# Designing a minibinder for rice germin-like protein 8-9

The target is the cupin type-1 domain of germin-like protein 8-9 from Oryza sativa subsp. japonica.

Target sequence: AMLDTPRKTNKVGSNVTLINVMQIPGLNTLGISIARIDYAPLGQNPPHTHPRATEILTVLEGTLHVGFVTSNPNNTLFSKVLNKGDVFVFPVGLIHFQFNPNPHQPAVAIAALSSQNPGVITIANAVFGSKPPISDEVLAKAFQVGKGTID

Starting minibinder: SKHIMITNIEIGDNYLLVTLYDPKKAPDSLKIVKKAIKSIRKNLSKKLILAIMLTPFEEVGLYFIGIKLKKGVNKEEVAEQVAKIIEKVLQ

In silico complex, binder last:
Amino acid sequence: AMLDTPRKTNKVGSNVTLINVMQIPGLNTLGISIARIDYAPLGQNPPHTHPRATEILTVLEGTLHVGFVTSNPNNTLFSKVLNKGDVFVFPVGLIHFQFNPNPHQPAVAIAALSSQNPGVITIANAVFGSKPPISDEVLAKAFQVGKGTID
Amino acid sequence: SKHIMITNIEIGDNYLLVTLYDPKKAPDSLKIVKKAIKSIRKNLSKKLILAIMLTPFEEVGLYFIGIKLKKGVNKEEVAEQVAKIIEKVLQ
Repeated sequence: AMLDTPRKTNKVGSNVTLINVMQIPGLNTLGISIARIDYAPLGQNPPHTHPRATEILTVLEGTLHVGFVTSNPNNTLFSKVLNKGDVFVFPVGLIHFQFNPNPHQPAVAIAALSSQNPGVITIANAVFGSKPPISDEVLAKAFQVGKGTID
Repeated sequence: SKHIMITNIEIGDNYLLVTLYDPKKAPDSLKIVKKAIKSIRKNLSKKLILAIMLTPFEEVGLYFIGIKLKKGVNKEEVAEQVAKIIEKVLQ
């Protein structure tokens, strides 16, 4: 399976390309996958998680701001500015992001993931874009705007 | 607060994801972003939006604003209105 099926929303900020130009059945079962990620100037992968894999990422060109947030109770952000040749790890299941801070130059990264099927959950799409939707009551109470909010 | 910029507005299924970036990482930028959210609620909120989710990453100057849209709204028109409201606050 492809590491990141192109998402409708990535057209303006980033593109993920499988580096494996041939799908070899034995490779698909070896518990790894790899991708090239191209980030336009100011492009991004917004907050997301890979539920079944840890990711290791290295920058081939340009600069990326990256980070992940640990689970409750601490919810600690570990972030870093990565330049060419720098490496960063995003632990399995944790919410993380990447952002190209350069308004004029692209960035390129390679990422390896510890599963042939890592999965992706983009937080905004999961919470606000599910099908069928999470009920208005649940969302309004969780985020304190809209239907059912009383003084 | 010309240093904070909108870098992306993603139009998803019944939601928007707005990304703001502050390259200066100024200490008061969170307050400005919260003011923009209040302005969105004032100028759009009753018939067009249901919920707003702010995910700030102040140390890297990033702010992700998720906006859940009510059923049937014109997503592109709402996105344009949101952008204008935010830009006015950022000026």

All structures and binding outcomes here are computed predictions, with no affinity measurements behind them.

## Around the binder's first three strands

Q: What do the binder substitutions S29→A in helix 1 and T55→M in strand 3 do?

A: The predicted effect is strongly positive. Neither original residue holds a steady contact, and A29 still makes none, but M55 reaches target P47 and I123. Nearby, binder I52 picks up target V145 and binder M53 picks up target V127. The long, nonpolar methionine plausibly covers a surface that threonine cannot reach, although it is not tested apart from A29. This variant becomes the current lead.

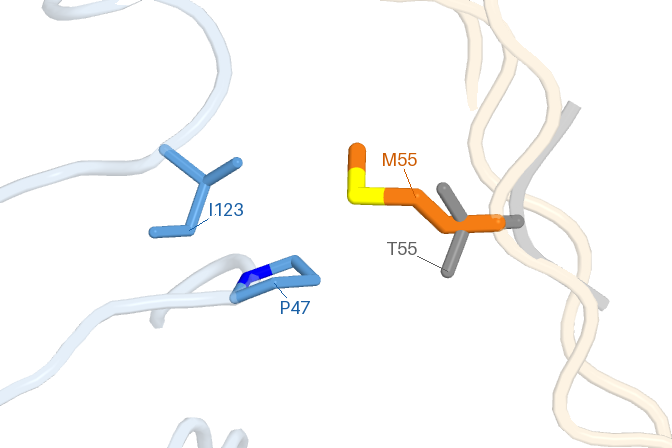
T55→M beside target P47 and I123, with the old side chain gray, the new one orange and target residues blue. Throughout, dashed lines are the polar contacts of just the one model drawn; only those that persist from model to model count as bonds in the text.

Q: How does the binder fare with T7→L in strand 1 and Y21→R in strand 2?

A: It comes out far behind the current lead in the prediction. L7 touches target L42 and F99, as threonine does. R21 keeps target F99 and P101 and hydrogen-bonds to the P101 backbone, but gives up target H65. A flexible, charged chain may be a poor replacement for a flat ring here, though L7 could share the blame.

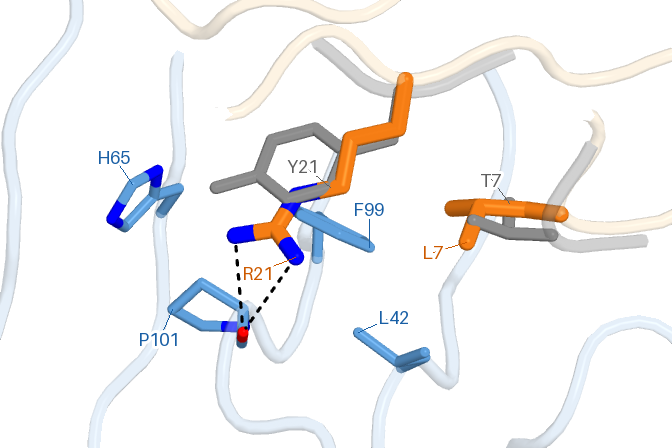
Y21→R and T7→L with target L42, H65, F99 and P101.

Q: What follows from N8→Q in strand 1 and K84→Y in helix 2?

A: The prediction is essentially unchanged, so the current lead stays. Binder N8 only grazes target K8, N10, K11 and Q44, whereas the longer Q8 rests against target V12. Lysine and tyrosine at position 84 both just brush target R7.

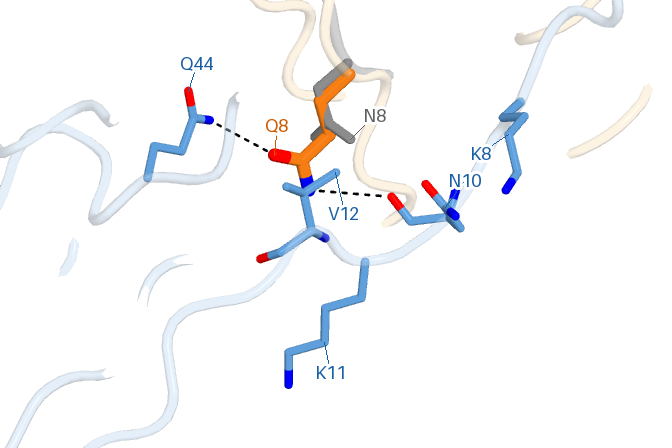
N8→Q among target K8, N10, K11, V12 and Q44.

Q: What about Y21→F, with K25→P in the following loop?

A: This variant is predicted to be level with the current lead and is not kept. F21 preserves tyrosine's contacts with target H65, F99 and P101, suggesting that the hydroxyl is dispensable. P25 gives up only lysine's faint contact with target H65 and V81.

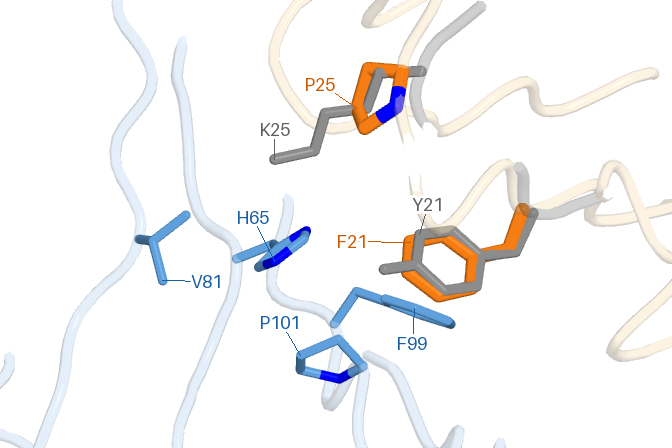
Y21→F and K25→P with target H65, V81, F99 and P101.

Q: And Y21→I, with E80→Q in helix 2?

A: A large predicted loss results. I21 retains target F99 but reaches neither H65 nor P101, while Q80 sheds a marginal contact with target R7. Alongside the arginine and phenylalanine variants, this suggests that position 21 needs an aromatic ring's breadth, though each was tested with a second substitution.

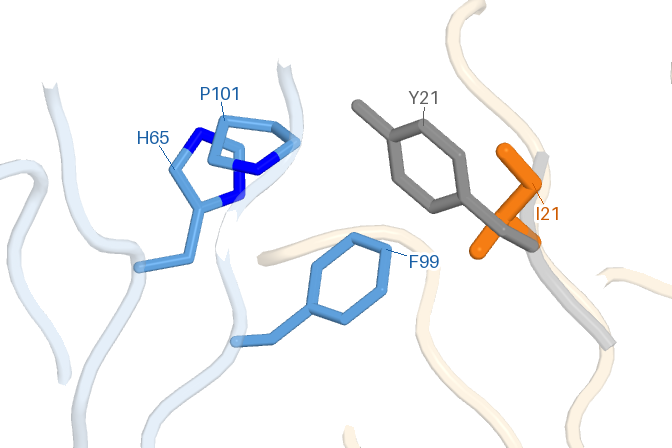
Y21→I with target H65, F99 and P101.

## Strand 3 and its neighbours

Q: What happens with K46→E in a loop and I52→W in strand 3?

A: The pair is expected to hurt badly. Position 46 has no steady contact either way. W52 trades isoleucine's contact with target V145 for target F128, F143 and I150, and the binder shifts. Binder L17 loses target P46, and binder Y21 loses target H65. The bulky indole may fit only by displacing the rest of the interface.

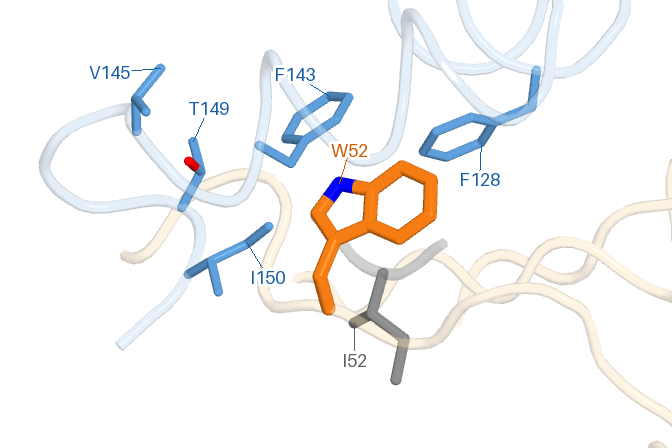
I52→W with target F128, F143, V145, T149 and I150.

Q: How do L17→S in strand 2 and V60→I in the loop before strand 4 compare with the current lead?

A: They fall far behind in the prediction. Leucine lies against target P46 and A124, while the small, polar serine merely skims A124. I60 keeps target F97 but loses H65, as does binder Y21 nearby. Either lost hydrophobic cover at 17 or crowding at 60 could be responsible.

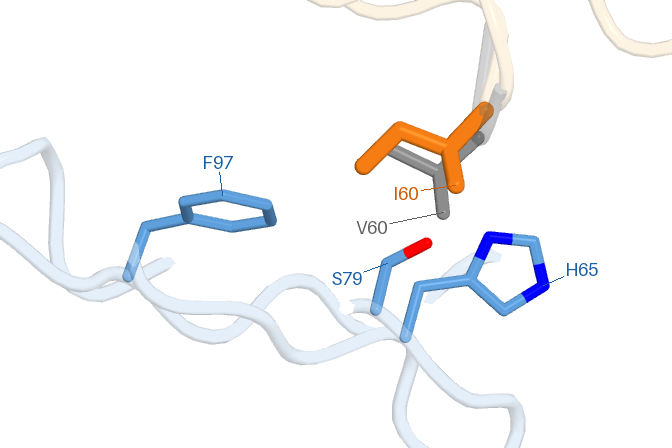
V60→I with target H65, S79 and F97.

Q: What is the effect of L50→Y and A51→I, both in strand 3?

A: The predicted effect is strongly negative. Y50 adds target L139 to leucine's contact with D136, but I51 leaves target F128, where alanine sits, and only grazes V145. The binder moves, separating its M53 from target V127 and its M55 from target I123. This stretch may lie too close to the target for larger side chains.

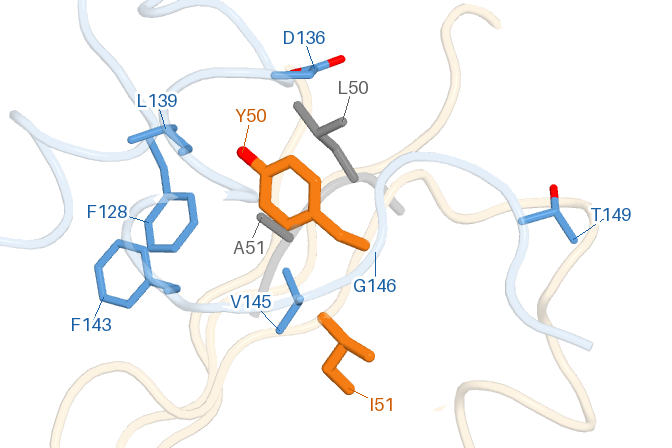
L50→Y and A51→I near target F128, D136, L139, F143 and V145.

Q: What comes of E10→D in strand 1 and M53→A in strand 3?

A: The variant trails far behind in the prediction. Position 10 makes only glancing contacts with either acid. Methionine spans target V127, F128 and F143, while alanine keeps just F143, and binder A51 also loses target F128. Uncovering this hydrophobic patch is the likelier cause, although D10 is not ruled out.

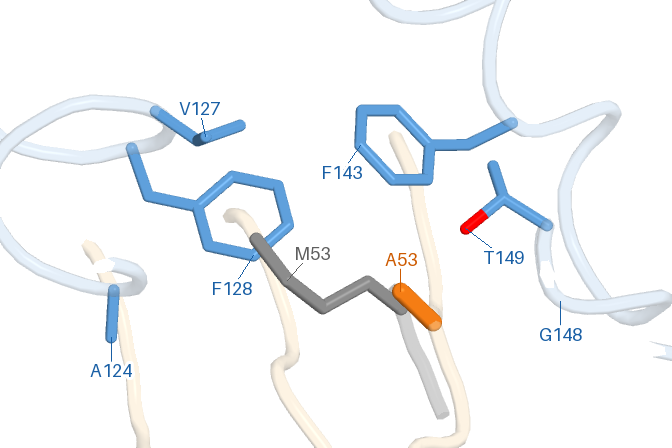
M53→A near target A124, V127, F128 and F143.

Q: What if R41→G in helix 1 accompanies M53→P?

A: The predicted loss is large. G41 gives up arginine's contact with target V145. P53 retains only a faint touch on target F143, and the binder settles differently, with its I52 now against target F128 and F143. Beyond the missing side chains, glycine can loosen a helix and proline can disrupt strand pairing, so both may contribute.

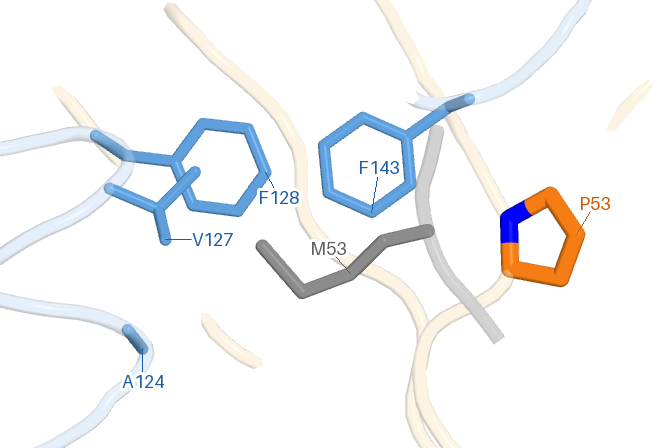
M53→P with target A124, V127, F128 and F143.

## The loop after strand 1, strand 4 and nearby positions

Q: What do G12→N and N14→T do in the loop between strands 1 and 2?

A: They come out ahead in the prediction, and this variant becomes the current lead. Position 12 has no steady contact before or after. Where N14 hardly meets target F128, T14 hydrogen-bonds to its backbone. Meanwhile, binder D13 loses its salt bridge to target K131, and binder L17 loses target A124. The new hydrogen bond may outweigh these, or the substitutions may together favor a better loop shape.

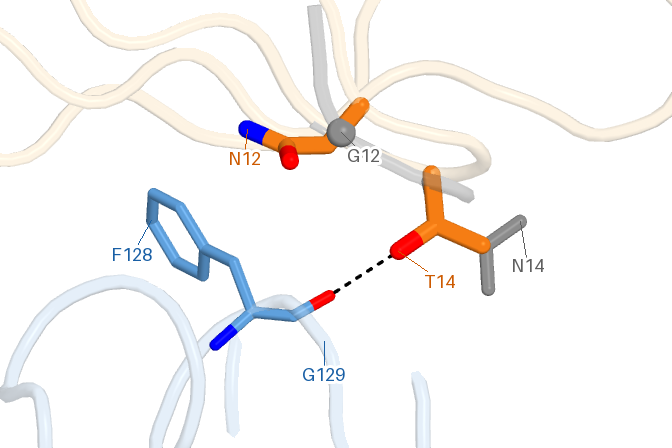
N14→T and G12→N with target F128 and G129.

Q: How does the new lead respond to I67→V in strand 4 and I85→V in helix 2?

A: The predicted effect is neutral, and neither substitution is kept. Position 67 only brushes target F128 with either side chain, and position 85 has no steady contact. Trimming a methyl group from each seems tolerated, even though binder A51 loses target F143.

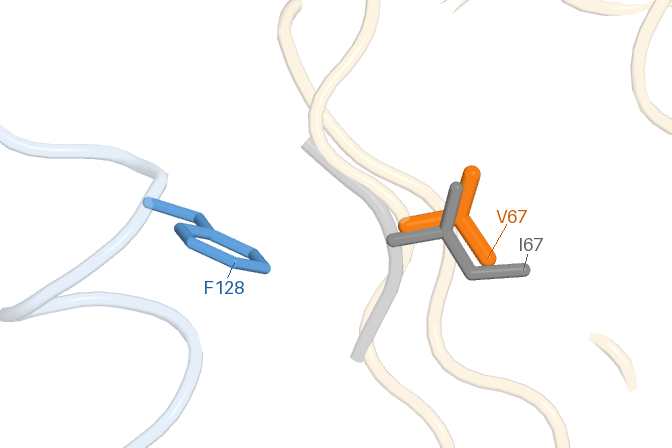
I67→V beside target F128.

Q: What if I67→V is paired with N43→Q in helix 1?

A: The variant ties with the current lead in the prediction. Neither amide at 43 engages the target, and V67 remains at the fringe of target F128. Binder L17 regains target A124, without evident benefit.

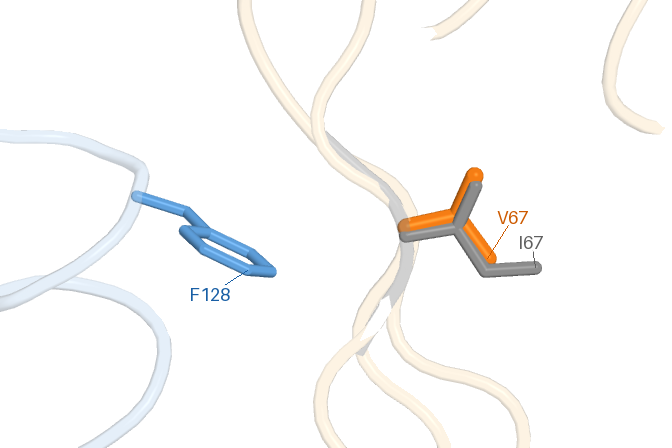
I67→V with target F128.

Q: What does D13→E in the loop do alongside I85→V?

A: No clear predicted gain or loss appears. The longer glutamate forms a salt bridge with target K131, which aspartate now scarcely reaches, and V85 makes no steady contact. Binder Y15 gains a hydrogen bond to the backbone of target N125, while binder A51 loses target F143. The current lead stands.

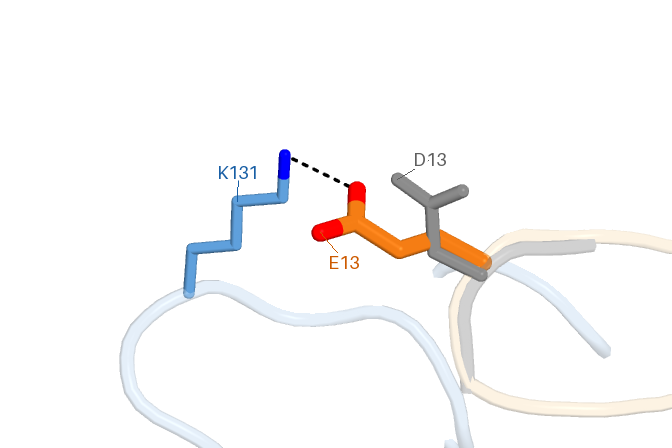
D13→E beside target K131.

Q: How do E10→Y in strand 1 and I52→F in strand 3 fare?

A: They come out behind in the prediction. Y10 adds target K11 to glutamate's contact with V12. F52 presses on target V145, where isoleucine in this lead only skirts F128, F143 and V145. These added contacts do not explain the loss, though the earlier tryptophan variant also hints that large rings suit position 52 poorly.

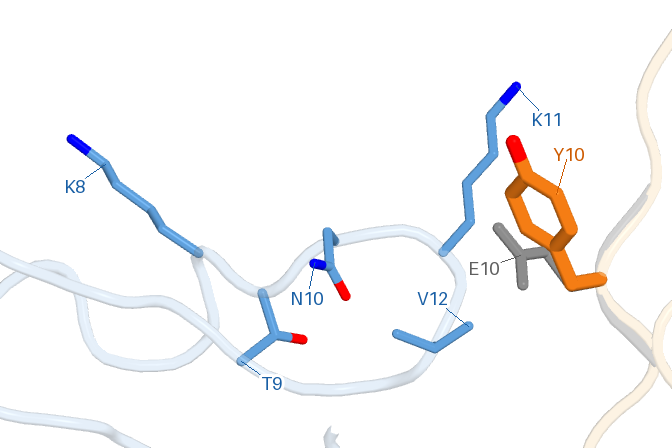
E10→Y with target K8, T9, N10, K11 and V12.

Q: What happens when D13→E is combined with I67→V?

A: Predicted binding stays about the same, so the lead is retained. E13 again bridges to target K131, and V67 stays marginal at target F128. Binder R41 loses target V145 and binder A51 loses target F143, with little apparent cost.

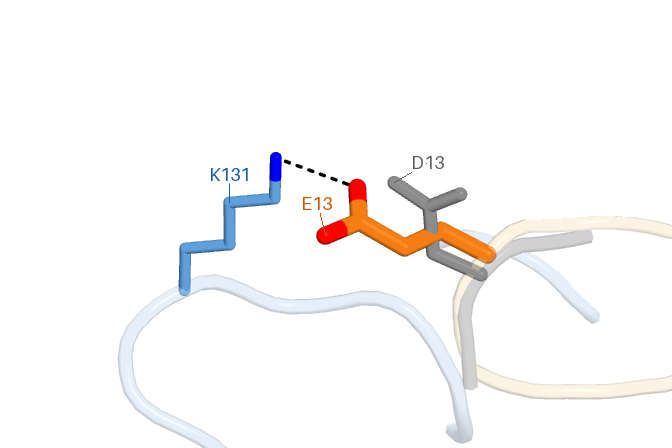
D13→E with target K131.

Q: And D13→E with N43→Q?

A: The prediction is again flat, and the variant is set aside. E13 pairs with target K131, while Q43 makes no steady contact. With each partner substitution, this salt bridge forms without a net gain, perhaps because water competes well for charges at the interface's edge.

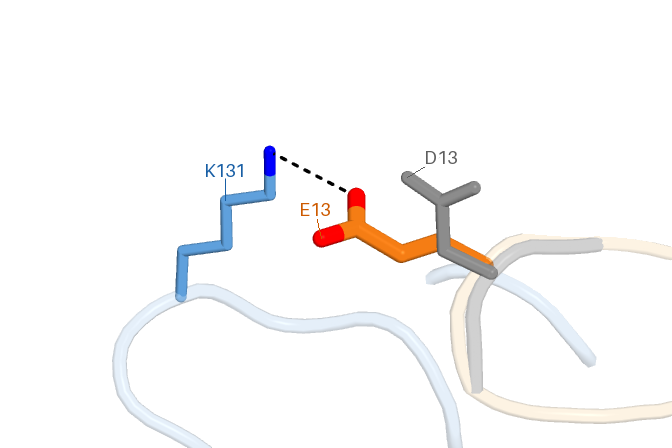
D13→E and target K131.

Q: What results from E10→S in strand 1 and L62→F in strand 4?

A: The predicted effect is strongly negative, and no reliable bound arrangement emerges. In the current lead, binder E10 touches target V12 and binder L62 nestles against target F97 and F99. Phenylalanine might overcrowd that aromatic pair, but the new contacts are unknown and S10 may also matter.

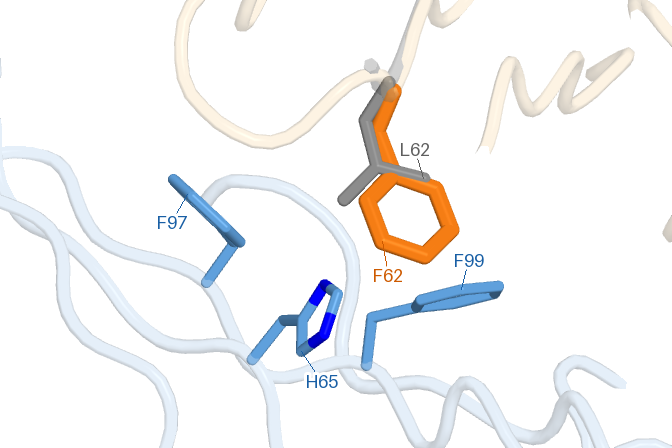
L62→F, laid onto the earlier design's pose, with target H65, F97 and F99.

## What this target wants from a binder

The best design carries S29→A, T55→M, G12→N and N14→T. It comes out far ahead of the start in the prediction, with a confidently modelled interface.

Final minibinder: SKHIMITNIEINDTYLLVTLYDPKKAPDALKIVKKAIKSIRKNLSKKLILAIMLMPFEEVGLYFIGIKLKKGVNKEEVAEQVAKIIEKVLQ

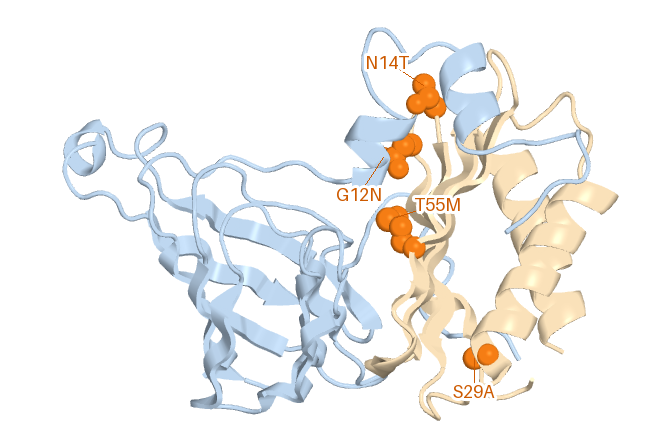
The final complex, with the target pale blue, the binder pale orange and side chains that differ from the start as orange spheres.

The predictions favor broad, close-fitting nonpolar contact. Binder M53 covers target V127, F128 and F143, and binder M55 reaches target P47 and I123, so both positions appear to want long, flexible hydrophobic chains. Position 21 favors tyrosine or phenylalanine against target H65, F99 and P101. Binder L17, V60 and L62 supply moderate aliphatic bulk against target P46, F97 and F99. Binder Y15, F57 and F64 add aromatic contacts, although they are never varied.

Among polar contacts, the favored design has binder T14 and K68 hydrogen-bonding to the backbone of target F128, and binder T19 to target Q44. A salt bridge to target K131 brings no predicted advantage.

The predictions argue against extra bulk at binder positions 50 to 52 or 62, shortening 17 or 53, proline in strand 3, and losing the ring at 21. Substitutions at 10 also appear only in losing variants. All of these lessons rest on paired substitutions, so the contribution of each position remains an inference.